# Side-chain choices in a minibinder for FK506-binding protein 1

The target was FK506-binding protein 1.

Target sequence: MGVEITIIKEGKGNIPPVGSNVTVHHAGTLTNGTVFDSSRKRGQPFNFKLGAGQVIKGWDEGVAKMKVGETSKLTISPDFGYGARGAGGVIPPNATLVFEVELITFK

Starting binder sequence: EVFEEEAPFSKANLERLAKKLKLSDEEAEKVWNRLQELYKQYKGKAVSFRIKAYQDGEWKYIKAIIRFDDGTEEQFLVYPDGEIMIYPR

Predicted complex (target, then binder):
């Protein structure tokens, strides 16, 4: 229940404070390996305000623990993701989400 | 150079935007079919369904933008090969 963080590459920078605007690259997969989200496939990094509820709860909690330069795997339980409802047939009901997230910078 | 253009969801608007993205007929049909599937899932639940063409060099897709009466929004990306992904919210 919640978000589990596994560091893939350690970062050397600061941890972003809540309320900062963070910039990430990321890819999201279902537990069966189906890719449902990729910032690199969009051709640009993704920006959001940390801790503001602009993203799923697993991201707000997980990214808040990362250092700039870190790449980590976030394993997010359904209640910290898209819940029982899922999203548009792309995220099934009660899906565990696996993200690889690279924290590029914040400001 | 980035190209972006947003329009209400309709077949005519999708065809026009697909032309601007230079999608083949096959690509445009795949995109249309996926957008129709989304539209059917959200019809009666959403207050608006809009589409937005995006291109920056090789990077191109049609974004579906779905807004609800509580002010929340879900966004999906449909790629020329018909693959669909969710945009983070």
């Amino acid at each position: 229940m919640g978000v589990e963080i596994t560091i893939i590459k350690e970062g050397k920078g600061n941890i972003p404070p809540v309320g900062s605007n963070v910039t990430v690259h990321h890819a999201g997969t279902l537990t069966n390996g189906t890719v449902f989200d990729s910032s690199r496939k969009r051709g640009q990094p993704f920006n959001f305000k940390l801790g503001a509820g602009q993203v799923i709860k697993g991201w707000d909690e997980g990214v808040a623990k990362m250092k700039v330069g870190e790449t980590s795997k976030l394993t997010i339980s359904p209640d910290f993701g898209y819940g029982a409802r899922g999203a548009g047939g792309v995220i099934p009901p009660n899906a565990t989400l696996v993200f690889e997230v690279e924290l590029i910078t914040f400001k | 150079e980035v190209f972006e253009e947003e329009a209400p969801f309709s077949k005519a608007n999708l065809e026009r935007l697909a032309k601007k993205l230079k999608l083949s007929d096959e690509e445009a049909e795949k995109v249309w079919n996926r957008l129709q599937e989304l539209y059917k899932q959200y019809k009666g639940k959403a207050v608006s369904f809009r589409i937005k063409a995006y291109q920056d060099g090789e990077w191109k897709y049609i974004k579906a933008i779905i807004r609800f009466d509580d002010g929340t929004e879900e966004q999906f990306l449909v790629y020329p090969d018909g693959e669909i992904m969710i945009y983070p919210r």

All structures and binding outcomes described here were computed by a predictive model, and none was measured experimentally.

## The binder's sheet and target R42

The first step combined W59N in strand 3 with E74D in strand 4. Binder W59 had rested against target K41, R42 and G43, while E74 only grazed target A87. The pair underperformed in silico, so the starting design remained the parent sequence, the best design so far and the basis for the next step. The variant could not be placed reliably on the target. Losing the broad indole surface was a plausible cause, although neither replacement was tested alone.

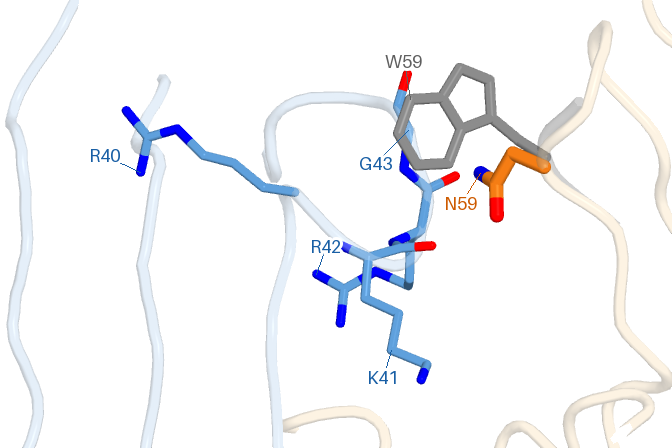
Binder W59N, overlaid on the parent's pose near target R40, K41, R42 and G43, with the old side chain gray, the new one orange and target residues blue. Only one of the repeated predictions is pictured each time, with dashes for its possible hydrogen bonds; some don't hold up in repeat predictions, and the text doesn't count them.

Next came D56K in strand 2 and L77V in strand 4. D56 had no consistent partner, whereas L77 lay against target R42. The modelled interface improved, and both replacements entered the parent sequence. K56 also lacked a steady contact, V77 scarcely reached R42, and binder I86 exchanged target Y82 for V90. These contacts did not explain the gain or show which replacement supplied it.

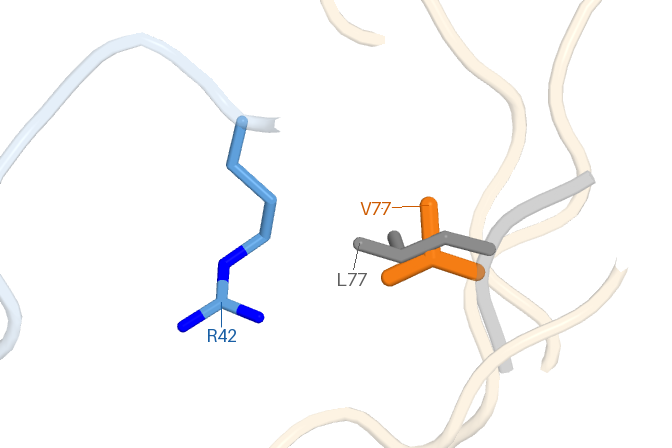
Binder L77V beside target R42.

## Around the target's G88 loop and pocket

Q41N shortened a helix 2 side chain that had touched target G88 and hydrogen-bonded to the backbone of G88 and G89. The replacement was predicted to be neutral and was not kept. N41 retained both interactions with G88, suggesting that the bond to G89 contributed little.

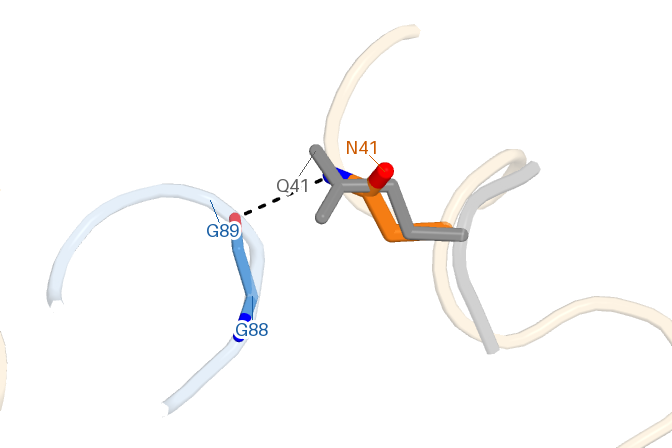
Binder Q41N beside target G88 and G89.

In strand 4, F76V replaced a ring that had covered target A87, G88 and V90. Predicted binding was greatly reduced. No dependable binding arrangement emerged, probably because valine was too short to span that loop.

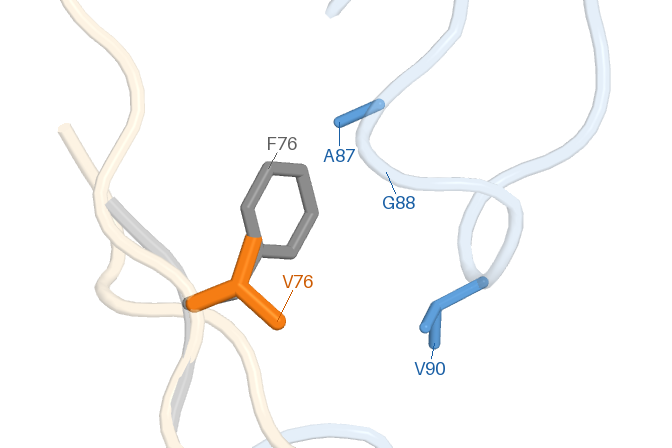
Binder F76V with target A87, G88 and V90.

P88F changed a proline in the binder's C-terminal tail, where it had met target D37 and F46. A large predicted loss followed, and the binder's placement became uncertain. Proline restricts the backbone and is compact, so phenylalanine may have loosened the tail or crowded the site.

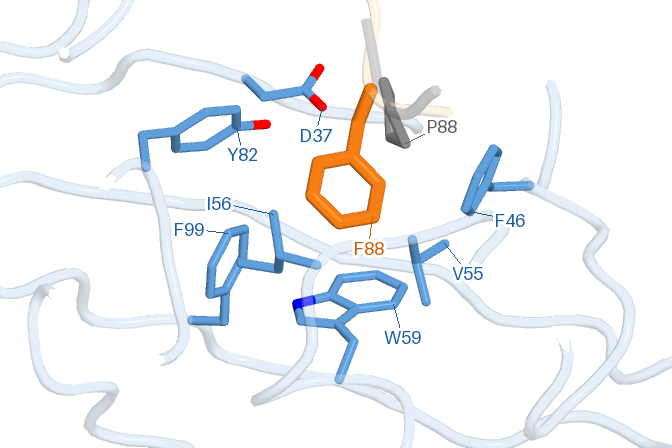
Binder P88F among target D37, F46, I56, W59 and F99.

On strand 2, Y54I replaced a tyrosine that had hydrogen-bonded to target Q44. This variant underperformed the parent sequence in silico. I54 made no lasting contact, and binder K56 took over the bond to Q44. Apparently the lysine did not make up for the tyrosine's long aromatic side chain.

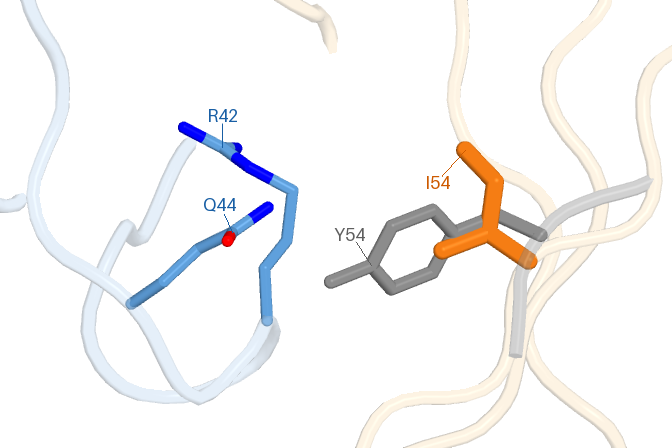
Binder Y54I near target R42 and Q44.

F76L put leucine in place of the strand 4 ring lying across target A87, G88 and V90. The modelled interface deteriorated sharply. L76 still reached G88 and V90 but lost A87. Binder E74 picked up contacts with A87 and G88, while binder Q41 lost its hydrogen bonds to the loop. Together with F76V, this suggested that the loop needed a broad, flat partner, with hydrophobicity alone being insufficient.

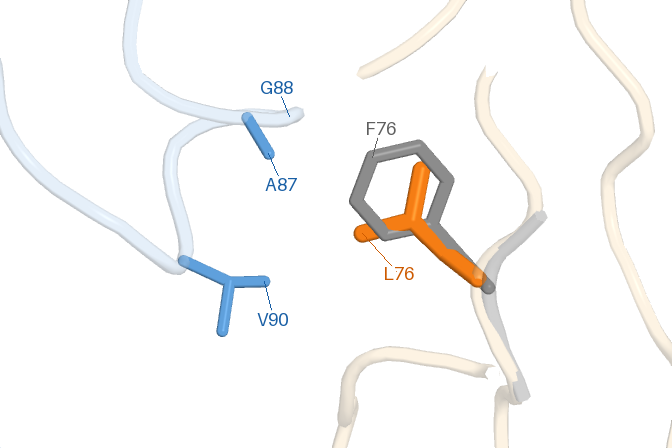
Binder F76L with target A87, G88 and V90.

L38I altered a helix 2 leucine that had sat against target G88. It was predicted to be strongly deleterious, leaving no well-defined complex. Glycine has no side chain, so a partner must fit closely against its backbone. Isoleucine, which branches nearer the main chain than leucine, may have spoiled that fit or strained the helix.

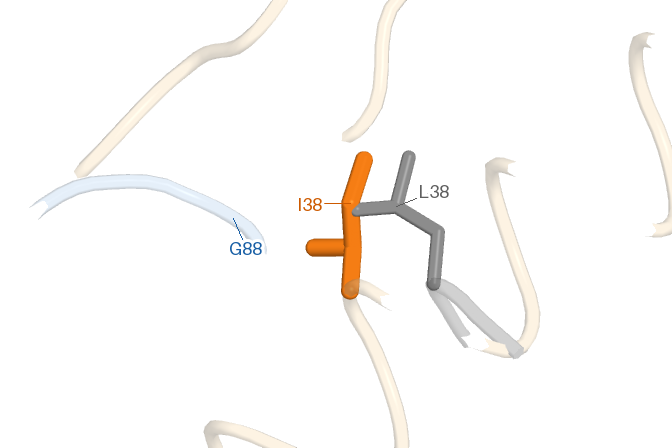
Binder L38I beside target G88.

## Strand 5 and the binder's tail

E83N replaced the strand 5 glutamate that had formed a salt bridge with target K41. The predicted loss was large, and the binder found no reliable position. Shorter and uncharged, asparagine presumably could not sustain the pairing with lysine.

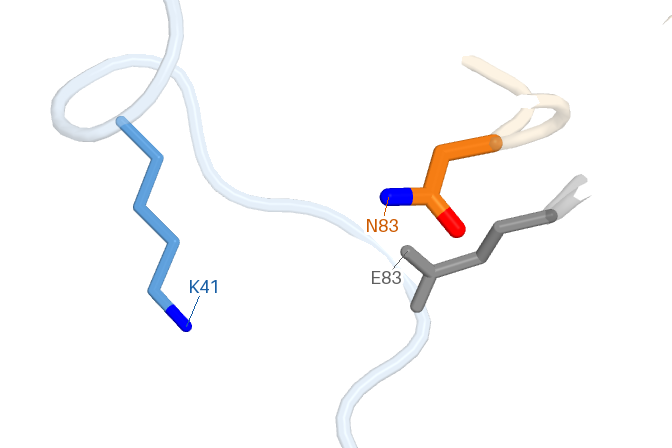
Binder E83N beside target K41.

In the tail, Y87F removed the hydroxyl from a ring that had leaned on target R42 and F46. The variant underperformed badly in silico, with no trustworthy placement. The hydroxyl may have served a polar role near the arginine, though the parent's contacts showed no such bond.

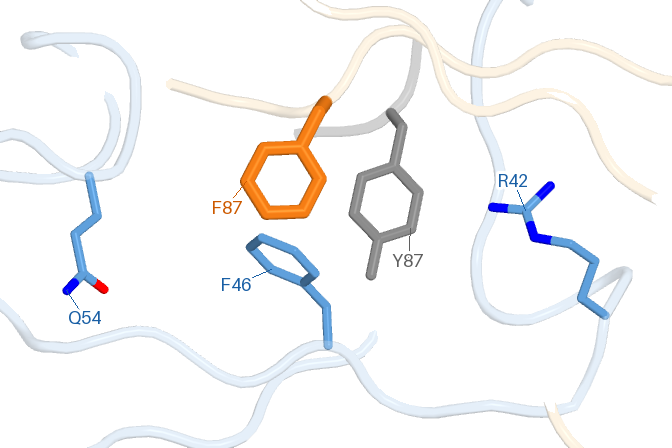
Binder Y87F near target R42, F46 and Q54.

The next step paired M85V in strand 5 with P88I in the tail. M85 had stretched across target V35, F36, D37 and K41, and P88 had touched target D37 and F46. Predicted binding was severely reduced, and the complex was poorly defined. Lost methionine reach or lost proline rigidity could have been responsible; the earlier P88F result was consistent with the latter.

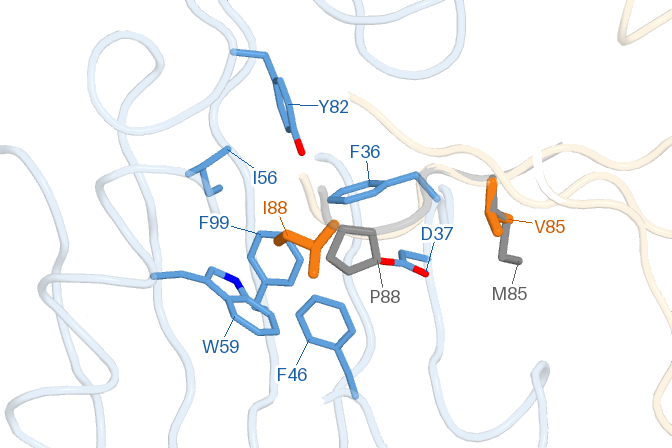
Binder P88I and M85V among target F36, D37, F46, W59 and F99.

R89M changed the binder's terminal residue, which had only brushed target G53, Q54 and V55. This brought a predicted gain, and M89 joined the parent sequence. The methionine settled against target F46 and Q54. A flexible, nonpolar chain probably suited the aromatic surface of F46 better than a charged one.

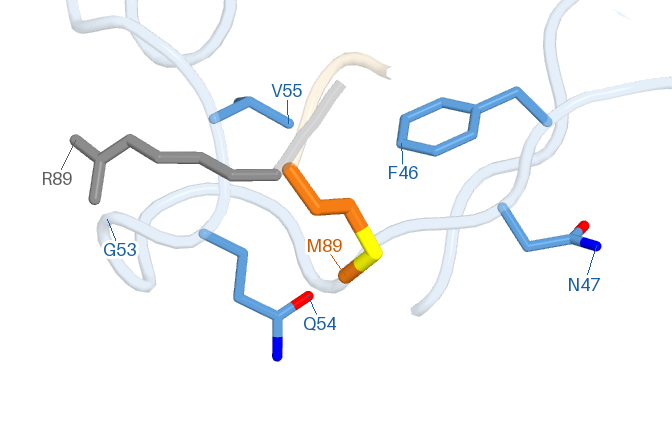
Binder R89M near target F46, G53, Q54 and V55.

I86R and Y87Q were then made together. In strand 5, I86 had shared a backbone hydrogen bond with target F36 and nestled among F36, V90 and I91, while Y87 had contacted target R42 and F46. The combination was predicted to be highly deleterious, and no convincing bound arrangement remained. A charge in a hydrophobic patch and the loss of an aromatic ring were both plausible causes, which this step could not separate.

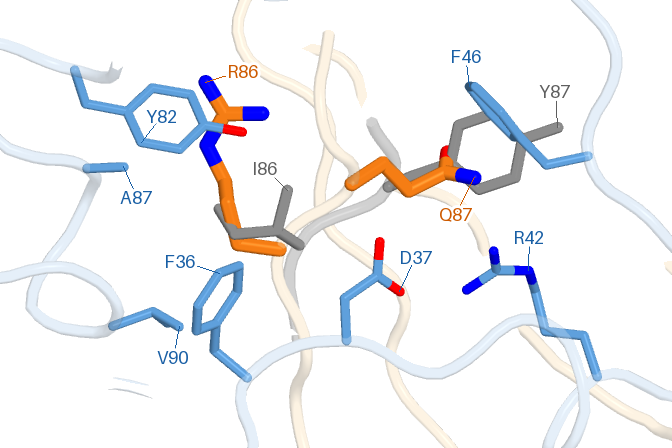
Binder I86R and Y87Q among target F36, R42, F46, Y82 and V90.

## Helix 2 and target G88

Y42F removed the hydroxyl of a helix 2 tyrosine that had pressed against target G88 and hydrogen-bonded to its backbone. The modelled interface deteriorated greatly, and the binder's position was left in doubt. Phenylalanine could not make that hydrogen bond, which pointed to the hydroxyl as an anchor.

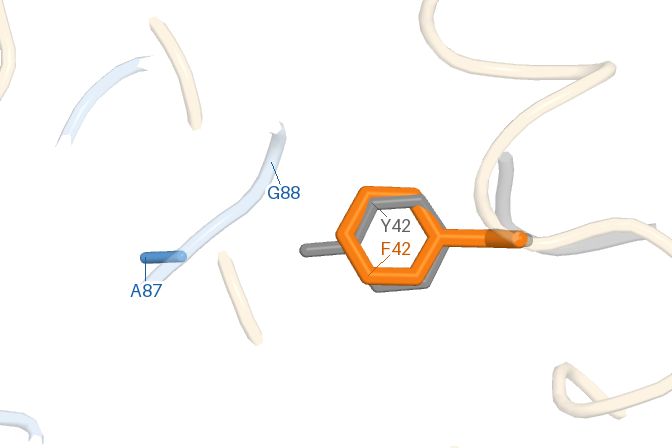
Binder Y42F, overlaid on the parent's pose beside target A87 and G88.

Y42Q exchanged the same tyrosine, with its packing and hydrogen bond at target G88, for a flexible amide. Predicted binding was reduced. Q42 hardly reached G88, and binder Q41 lost its bond there. Other contacts shifted too: binder Y61 and V77 engaged target R42, while M85 and P88 lost target V35 and D37, respectively. Both replacements at position 42 suggested a need for ring and hydroxyl together.

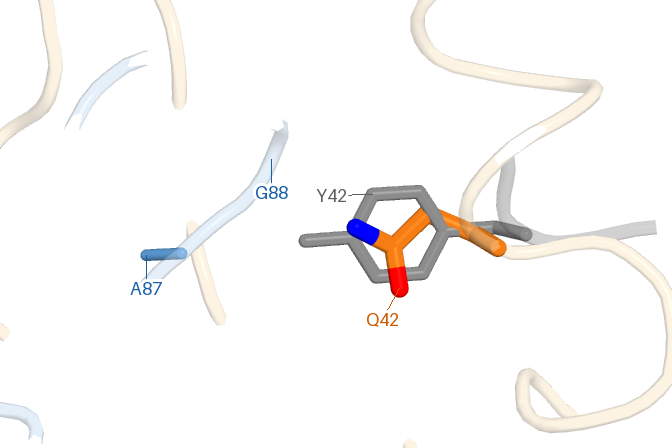
Binder Y42Q beside target A87 and G88.

Q41I placed a nonpolar side chain where glutamine had touched target G88 and hydrogen-bonded to the backbone of G88 and G89. The variant outperformed the parent sequence in silico and was kept. I41 lay against G88 without either bond. Elsewhere, binder Y61 gained hydrogen bonds to target R42 and Q44, and V77 closed onto R42, while binder Y54 lost its bond to Q44 and the tail lost contacts with target D37 and Q54. As with Q41N, glutamine's full set of bonds seemed dispensable. Better nonpolar packing or the distant adjustments may have supplied the gain.

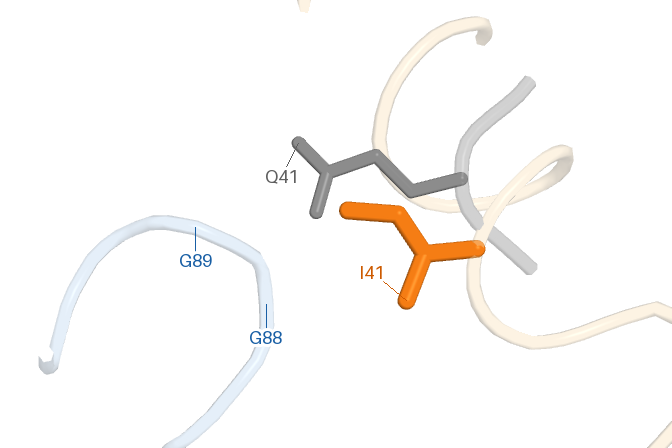
Binder Q41I beside target G88 and G89.

## What the predictions favored

The best design carried Q41I, D56K, L77V and R89M. It far outperformed the starting design in silico, and its interface was modelled with confidence.

Final binder sequence: EVFEEEAPFSKANLERLAKKLKLSDEEAEKVWNRLQELYKIYKGKAVSFRIKAYQKGEWKYIKAIIRFDDGTEEQFVVYPDGEIMIYPM

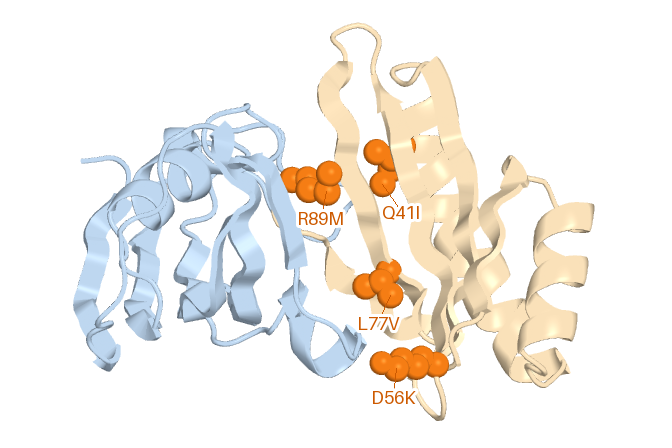
The whole final complex, with the target pale blue, the binder pale orange and side chains that differ from the start shown as orange spheres.

Against the target's G88 loop, the predictions favored closely fitting binder side chains: leucine at 38, tyrosine at 42 and phenylalanine at 76, with isoleucine preferred at 41. Along target K41 to Q44, they favored an acidic residue at 83, tyrosine at 54 and, less certainly, tryptophan at 59.

Strand 5 and the tail covered the target's hydrophobic surface. Binder M85 and I86 lay against target F36, although each was varied only in a pair. In the final model, binder Y87 hydrogen-bonded to target R42, and P88 sat in the pocket formed by target H26, F46, W59 and F99. Methionine was preferred to arginine at 89, beside target F46.

The predictions argued against shrinking the aromatic contacts, removing the hydroxyls at 42 and 87, giving up the salt bridge at 83, or putting a bulky residue in place of P88. Even replacements as conservative as L38I, Y42F and Y87F carried large predicted losses.